The target is proteasome assembly chaperone 4 from Chironomini: MKSTSTNFNTHLFTGEAAGQIINYRVLKMQDSIFIYIGKKDEEVLNGLAVGLLQPYNEKEAISTCILENKESQDLAQKLTVRLKKPTFISCNLNVDRLIAPIIEKHLIKEINEKPEFF

The starting binder is a nanobody, numbered sequentially along its chain: QVQLQESGGGLVQPGGSLRLSCAASGDGFSKYIVGWYRQAPGHQRELVAVKVNEGFSLYTESVKGRFTISRDNARKMVYLQMNSLKPEDTAVYYCNAIRVVREGGLLVLYRYWGQGTQVTVSS

Structure prediction before any mutation:
């Protein structure tokens, strides 16, 4: 039976930036969080990064790419600090300096309003 | 830690299909993100698909719609169904597993690799 493993371990939500619908998939794993960020109907692997908390300072994280993508790496670092756990990010959007803060705002709002999914 | 062993590679004509299998042994298989990489002669090893959990998969553009990754946590298996094969899919295919683990107060990203299985698509 797999329904119990996915009901509270998978969260889907959307946001809007620059007239585009952005899909978010949050997957809770036993020791970490995985977040997919992409356009509706375009779930493609264009980047993958992970953030790790520094052992001496939980307000800092390092990040590394598994598949090179700057936006995934930047978000992985920031969200790892916010979530206090290793956070994988696959951001599959063309993110410029105007859209990047909006994506971060969507994620932070959802973390605050529905923390049980993070 | 896990050990990974691929099987199912071979020679196939363009347009054909193959199914790769990857048997995992060791503890904690369900805690890993699993994936398939491939390496063509003269190229770097490239990631083609990941399976985050039993319900979510991502594919690079070059294989999306043709390849399907799946996993069976109970049997500790990872699969790659490859359809509509092209000569450019010729490569050694590697099963991969990654996980972040706390070891001695440190968070470490572990990556494990299989030995690889050859896929040849001959026109």

All structures and binding changes here are computer predictions, not laboratory measurements.

## Mutant 1

Problem. In the starting binder, Asn53 in CDR2 grazes target Leu27, and Arg111 in CDR3 grazes target Cys65 and Ile66. What follows from p.Asn53Tyr with p.Arg111Trp?

Solution. Predicted binding is greatly reduced, and no reliable binding pose emerges. Large aromatic rings may not fit at these margins, though either mutation could be responsible.

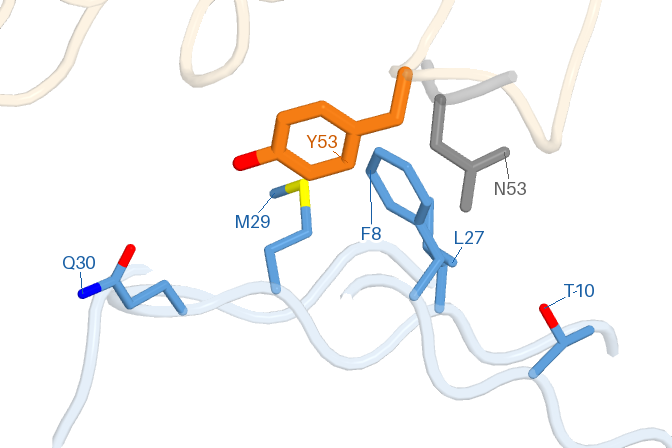
The p.Asn53Tyr site near target Leu27, Met29 and Gln30, with the old side chain gray, the new one orange and target residues blue. Each close-up shows one of several predicted models, with close polar atoms joined by dashes; some don't hold up in repeat predictions, and the text doesn't count them.

## Mutant 2

Problem. Binder Glu54 in CDR2 makes no lasting target contact, while Ile98 in CDR3 rests against target Ile66. How does p.Glu54Met with p.Ile98Gly compare with the start?

Solution. It is predicted to bind far worse. Neither new residue holds a contact, the binder shifts, and its Ile33 leaves target Met29 and Phe34. Glycine removes a hydrophobic side chain and loosens the backbone, which may unsettle CDR3.

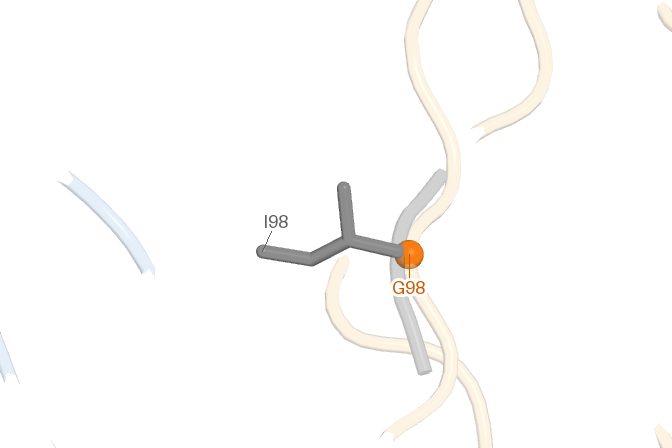
The p.Ile98Gly site, with the old binder laid onto the new pose and no target residue near enough to draw.

## Mutant 3

Problem. In CDR3, Leu109 lies against target Val50, and Arg111 skims target Cys65 and Ile66. What do p.Leu109Tyr and p.Arg111Gln do?

Solution. The pair is predicted to strengthen binding, and this mutant becomes the current lead. Tyr109 keeps target Val50 and also reaches Leu52 and Thr64, while Gln111 has no steady contact. The ring probably covers this largely hydrophobic strand surface better, although removing the arginine may also help.

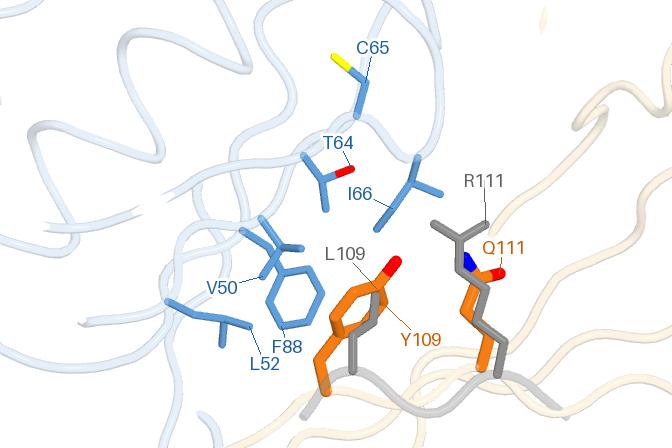
The p.Leu109Tyr and p.Arg111Gln sites with target Val50, Leu52, Thr64 and Ile66.

## Mutant 4

Problem. In the current lead, Lys31 in CDR1 touches and hydrogen-bonds to target Gln30, and Leu106 in CDR3 meets target Pro55. What is the effect of p.Lys31Asn with p.Leu106Phe?

Solution. Predicted binding is improved, so both mutations are carried forward. Asn31 preserves the interactions with target Gln30 using a shorter, neutral side chain. Phe106 lies against target Pro55 and Tyr56. Aromatic rings pair well with proline, a plausible but unisolated source of the gain.

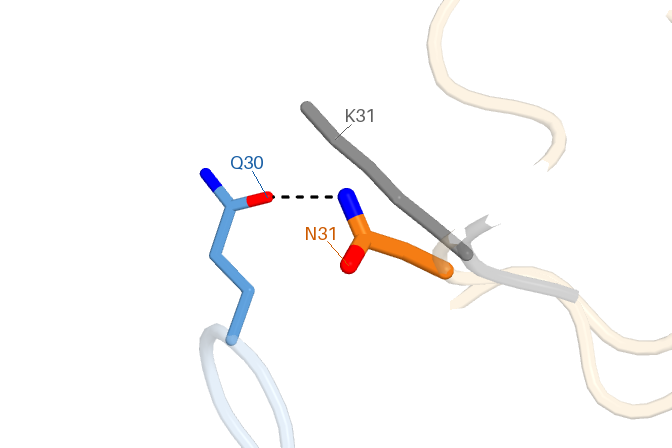
The p.Lys31Asn site beside target Gln30.

## Mutant 5

Problem. Binder Asn53 only brushes target Leu27, and Tyr109 covers target Val50 and Leu52. How does the complex respond to p.Asn53Phe with p.Tyr109Phe?

Solution. These mutations are predicted to destabilize it severely. Phe53 finds target Met29 and Phe88, and Phe109 extends to target Ile62, Ser63 and Thr64. However, the binder moves, and CDR1 loses target Gln30 and Met29. The new contacts seem to come at the expense of the earlier fit.

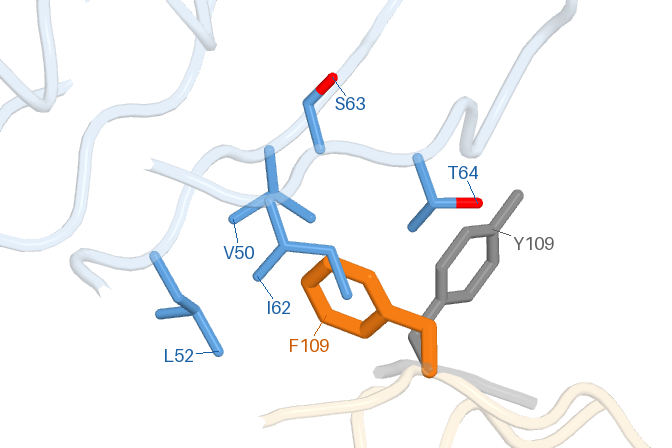
The p.Tyr109Phe site with target Val50, Leu52 and Ile62 to Thr64, with the old binder laid onto the new pose.

## Mutant 6

Problem. In CDR2, Val50 touches target Leu45, and Leu58 sits among target Phe34, Tyr36, Glu43 and Leu45. What happens with p.Val50Ile and p.Leu58His?

Solution. The predicted effect is strongly negative, leaving no trustworthy model of the complex. Histidine brings polarity to a mostly hydrophobic pocket, and isoleucine could crowd target Leu45. Either might explain the loss.

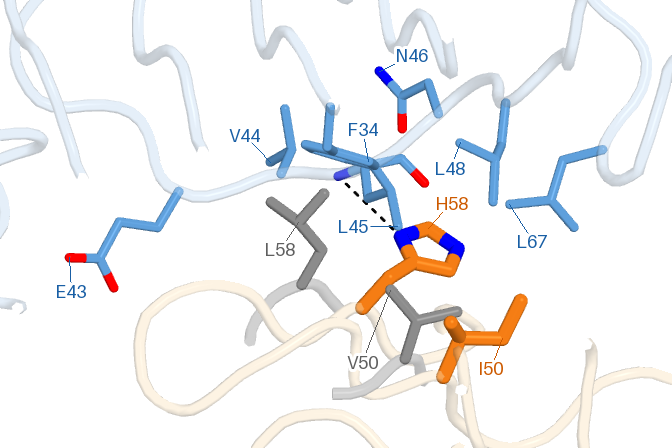
The p.Leu58His and p.Val50Ile sites with target Phe34, Glu43 and Leu45.

## Mutant 7

Problem. Phe56 in CDR2 nestles among target Arg25, Leu27, Phe34, Tyr36 and Glu43, while Leu107 in CDR3 touches target Asp31 and Pro86. What do p.Phe56Tyr and p.Leu107Met change?

Solution. Predicted binding is essentially unchanged, and the current lead stays. Both new residues keep the old neighbors, and binder Tyr56 adds a hydrogen bond to target Glu43. That bond may only repay the cost of taking the hydroxyl out of water.

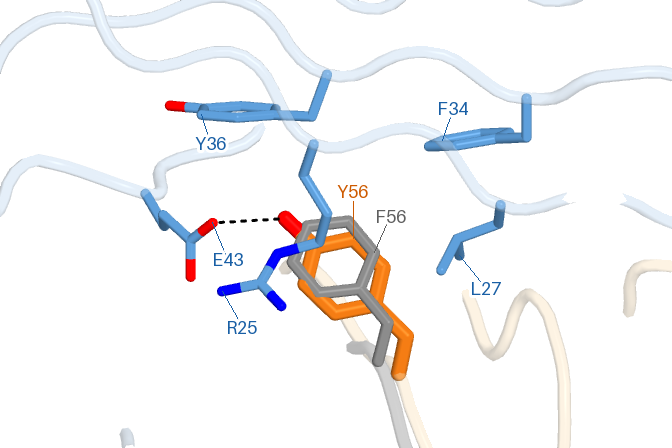
The p.Phe56Tyr site with target Arg25, Leu27, Phe34, Tyr36 and Glu43.

## Mutant 8

Problem. Binder Asn53 lies just within reach of target Leu27, and Ile98 now leans on target Phe88. How does p.Asn53Ala with p.Ile98Phe fare?

Solution. This mutant is predicted to bind worse. Ala53 still grazes target Leu27, and Phe98 spans target Ile66 and Phe88. Elsewhere, binder Asn31 loses target Gln30, and binder Lys64 loses its hydrogen bond to the target Glu43 backbone. Either mutation may subtly change how the binder sits.

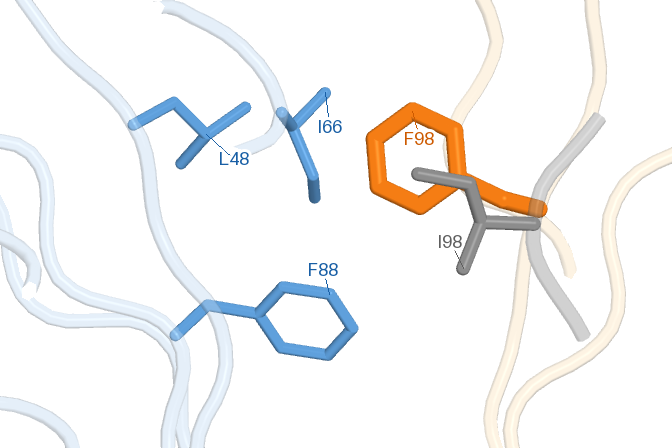
The p.Ile98Phe site with target Leu48, Ile66 and Phe88.

## Mutant 9

Problem. Binder Val50 contacts target Leu45, and Ile98 contacts target Phe88. What is expected from p.Val50Thr with p.Ile98Thr?

Solution. The pair is predicted to weaken binding sharply, and the binder cannot be placed with confidence. Threonine keeps the branched shape but sets a hydroxyl against each nonpolar partner, probably with nothing to hydrogen-bond to.

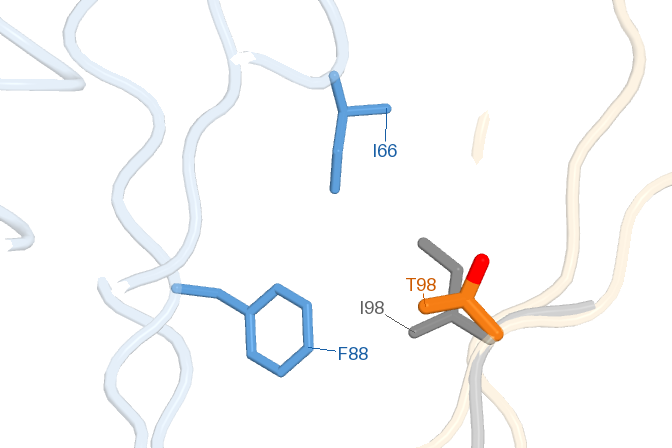
The p.Ile98Thr site with target Ile66 and Phe88.

## Mutant 10

Problem. Binder Leu58 fills the space by target Phe34, Tyr36, Glu43 and Leu45, and Tyr109 rests on target Val50 and Leu52. What about p.Leu58Gln with p.Tyr109Leu?

Solution. Predicted binding is much reduced, with no dependable pose. Position 109 returns to a residue that the starting binder accommodated, so suspicion falls more on Gln58. Like histidine, it is probably too polar for this pocket.

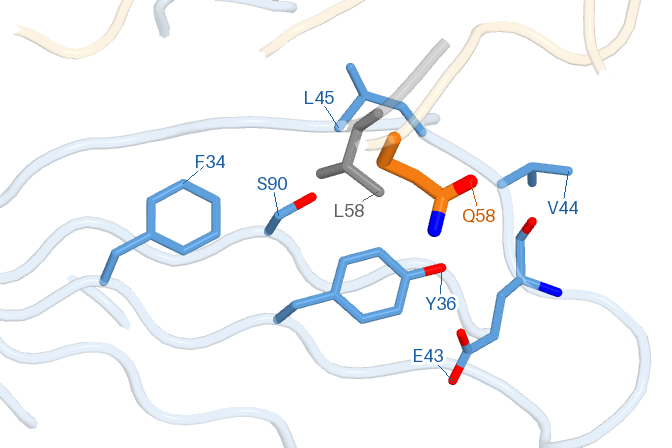
The p.Leu58Gln site with target Phe34, Tyr36, Glu43 and Leu45.

## Mutant 11

Problem. Binder Phe56 occupies the patch around target Leu27, Phe34 and Tyr36, and Phe106 meets target Pro55 and Tyr56. What results from p.Phe56Asn with p.Phe106Asp?

Solution. The predicted effect is heavily negative, and no convincing complex forms in the model. Small polar side chains replace both rings, presumably giving up hydrophobic packing in CDR2 and CDR3 at once.

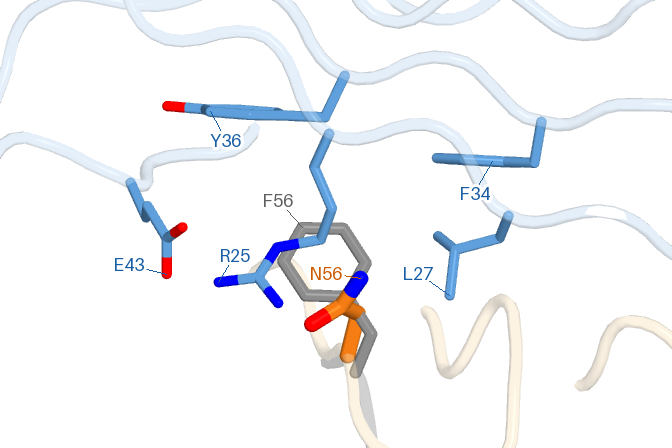
The p.Phe56Asn site with target Leu27, Phe34 and Tyr36, with the mutant laid onto the earlier design's pose.

## Mutant 12

Problem. Ile33 in CDR1 touches target Met29, Phe34 and Phe88, and binder Phe56 touches target Arg25, Leu27, Phe34, Tyr36 and Glu43. What do p.Ile33Leu and p.Phe56Ile do?

Solution. Together they are predicted to weaken binding greatly. Leu33 loses target Met29, and Ile56 retains only target Leu27. Hydrophobicity alone seems insufficient, since a branched side chain lacks the reach and flat face of the ring.

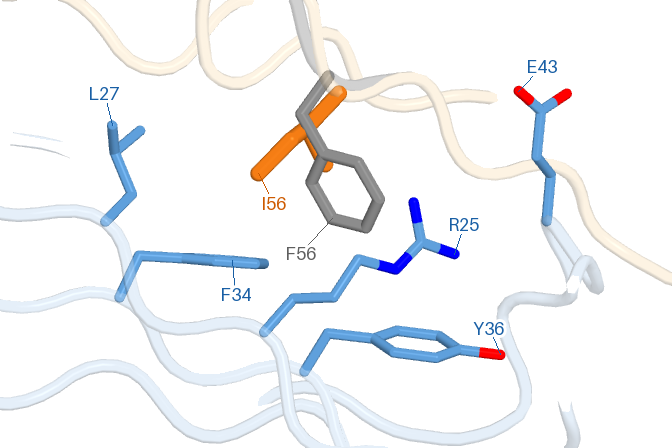
The p.Phe56Ile site with target Arg25, Leu27, Phe34, Tyr36 and Glu43.

## Mutant 13

Problem. Tyr59 in CDR2 forms a backbone-to-backbone hydrogen bond with target Leu45, and Leu107 in CDR3 lies against target Asp31 and Pro86. How does p.Tyr59Asp with p.Leu107Asp compare?

Solution. It is predicted to bind better and becomes the current lead. Asp59 keeps the backbone bond. Asp107 touches target Leu52, Leu53 and Pro86 and hydrogen-bonds to the Leu53 backbone, including through its own backbone. Binder Arg99 also regains a salt bridge with target Asp31. Polar pairing along the exposed strand edge probably anchors CDR3, though Asp59 may contribute too.

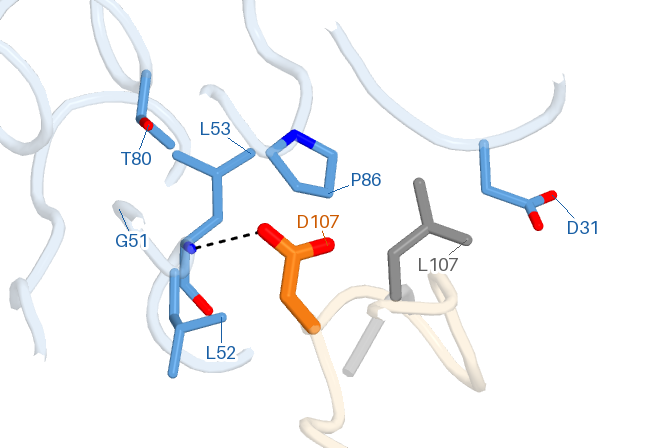
The p.Leu107Asp site with target Asp31, Leu52, Leu53 and Pro86.

## Mutant 14

Problem. In the current lead, Phe56 still covers the patch around target Phe34 and Tyr36, while Phe106 touches target Gln54 and Pro55. What follows from p.Phe56Gln with p.Phe106Ile?

Solution. The mutations are predicted to destabilize the complex greatly, and its arrangement becomes uncertain. Glutamine, like asparagine and isoleucine before it, probably cannot replace the ring at position 56. This mutant alone cannot reveal the share of Ile106.

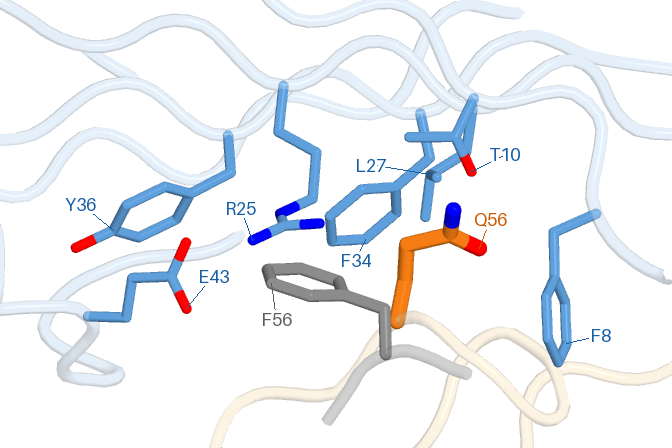
The p.Phe56Gln site with target Leu27, Phe34 and Tyr36, with the mutant laid onto the earlier design's pose.

## Mutant 15

Problem. In CDR3, Ile98 is back against target Ile66, and Gly105 brushes target Gln54. What is the effect of p.Ile98Val with p.Gly105Ser?

Solution. Predicted binding is about the same, so neither mutation is kept. Val98 has no persistent target contact, and Ser105 only skims target Leu53 and Gln54. The Ile66 contact thus appears dispensable. Valine may preserve the loop's shape better than glycine, threonine or phenylalanine.

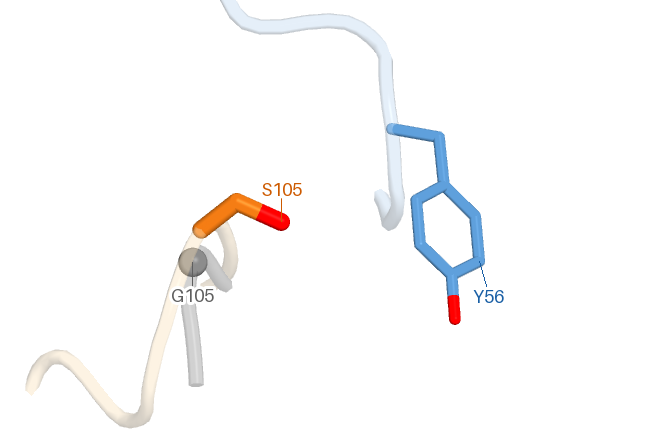
The p.Gly105Ser site near target Tyr56.

## Mutant 16

Problem. Arg102 in CDR3 lies along target Leu53 and hydrogen-bonds to the target Lys84 backbone, while Tyr109 touches target Val50. What happens with p.Arg102His and p.Tyr109Trp?

Solution. This mutant is predicted to bind much worse. His102 holds no steady contact, probably lacking arginine's reach. Trp109 spreads over target Val50, Leu52 and Ile66, but binder Val100 loses target Val50, so the larger ring may also be displacing a neighbor.

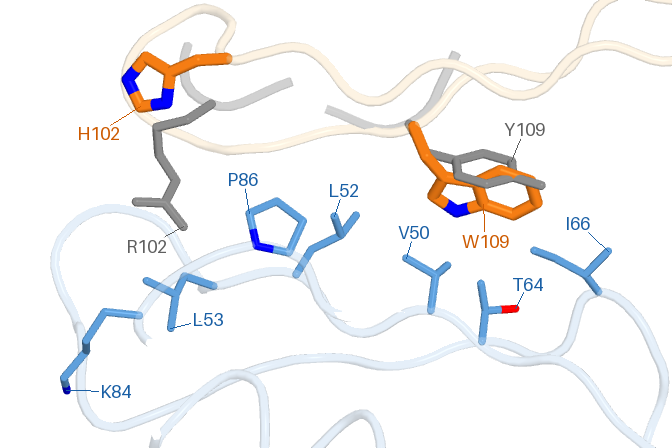
The p.Tyr109Trp and p.Arg102His sites with target Val50, Leu52, Leu53, Ile66 and Lys84.

## Mutant 17

Problem. Binder Asn53 makes glancing contact with target Leu27, and Phe106 lies against target Gln54 and Pro55. How does p.Asn53Gly with p.Phe106Leu fare?

Solution. Predicted binding is reduced. Leu106 keeps only target Pro55, and Gly53 still grazes target Leu27. Nearby, binder Phe56 loses target Leu27, and Leu58 loses target Phe34. Every mutant replacing Asn53 has lost ground, always alongside another mutation, which hints that asparagine supports the shape of CDR2.

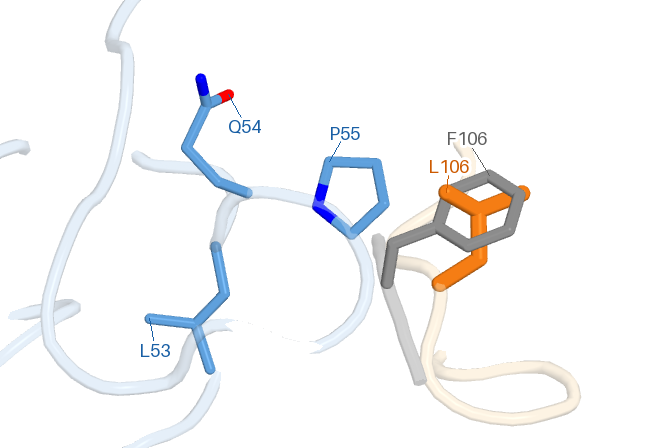
The p.Phe106Leu site with target Leu53, Gln54 and Pro55.

## Mutant 18

Problem. In CDR3, Gly104 has no lasting target contact, and Phe106 meets target Gln54 and Pro55. What do p.Gly104Tyr and p.Phe106Ile do?

Solution. The predicted effect is roughly neutral, and the current lead stays. Tyr104 makes a backbone hydrogen bond with target Tyr56, which Ile106 also touches, while binder Asp107 loses its backbone pairing with target Leu53. Gains and losses may cancel. Tolerance of Ile106 here points toward Gln56 as the main liability in mutant 14.

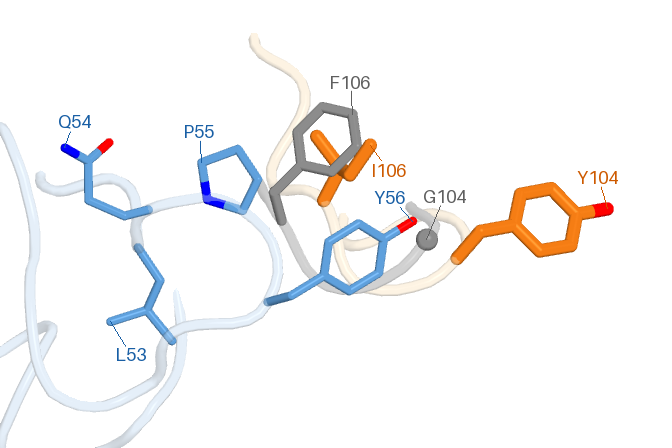
The p.Phe106Ile and p.Gly104Tyr sites with target Leu53, Gln54, Pro55 and Tyr56.

## What the predictions favor

The best design is mutant 13, which carries p.Lys31Asn, p.Tyr59Asp, p.Leu106Phe, p.Leu107Asp, p.Leu109Tyr and p.Arg111Gln. It is predicted to bind far better than the start, with a confidently modelled interface.

Its sequence is: QVQLQESGGGLVQPGGSLRLSCAASGDGFSNYIVGWYRQAPGHQRELVAVKVNEGFSLDTESVKGRFTISRDNARKMVYLQMNSLKPEDTAVYYCNAIRVVREGGFDVYYQYWGQGTQVTVSS

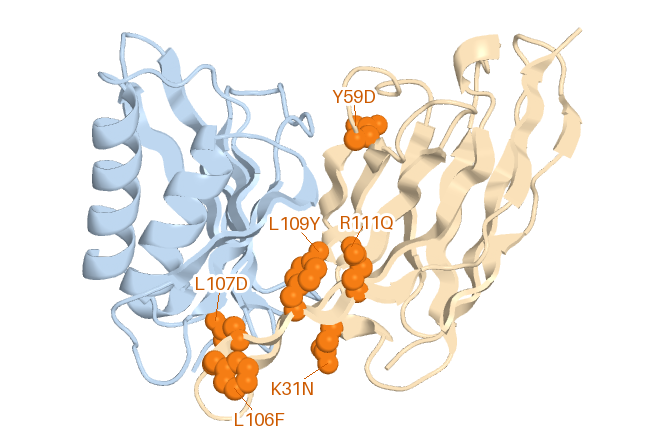
The whole final complex, with the target pale blue, the binder pale orange and side chains that differ from the start as orange spheres.

Because mutations came in pairs, preferences at single positions are inferences. The predictions favor a hydrophobic core on the target's Leu27, Phe34, Tyr36, Leu45 and Phe88. The binder supplies it with phenylalanine or tyrosine at 56, leucine at 58, valine at 50 and 52, and isoleucine at 33. At the rim, binder Asn31 hydrogen-bonds to target Gln30, and binder residue 59 pairs with the target Leu45 backbone.

In CDR3, they favor isoleucine or valine at 98, Val100 and Tyr109 over target Val50, and a hydrophobic residue, preferably phenylalanine, at 106. Polar groups suit places where they have partners: binder Asp107 at the target Leu53 backbone, Arg102 at the target Lys84 backbone, and Arg99 at target Asp31.

The predictions argue against losing the ring at binder position 56, putting polar side chains at 50, 58 or 98, and replacing Asn53, Arg102 or Tyr109. Extra bulk is also best avoided where it gains local contacts but disturbs the rest of the interface.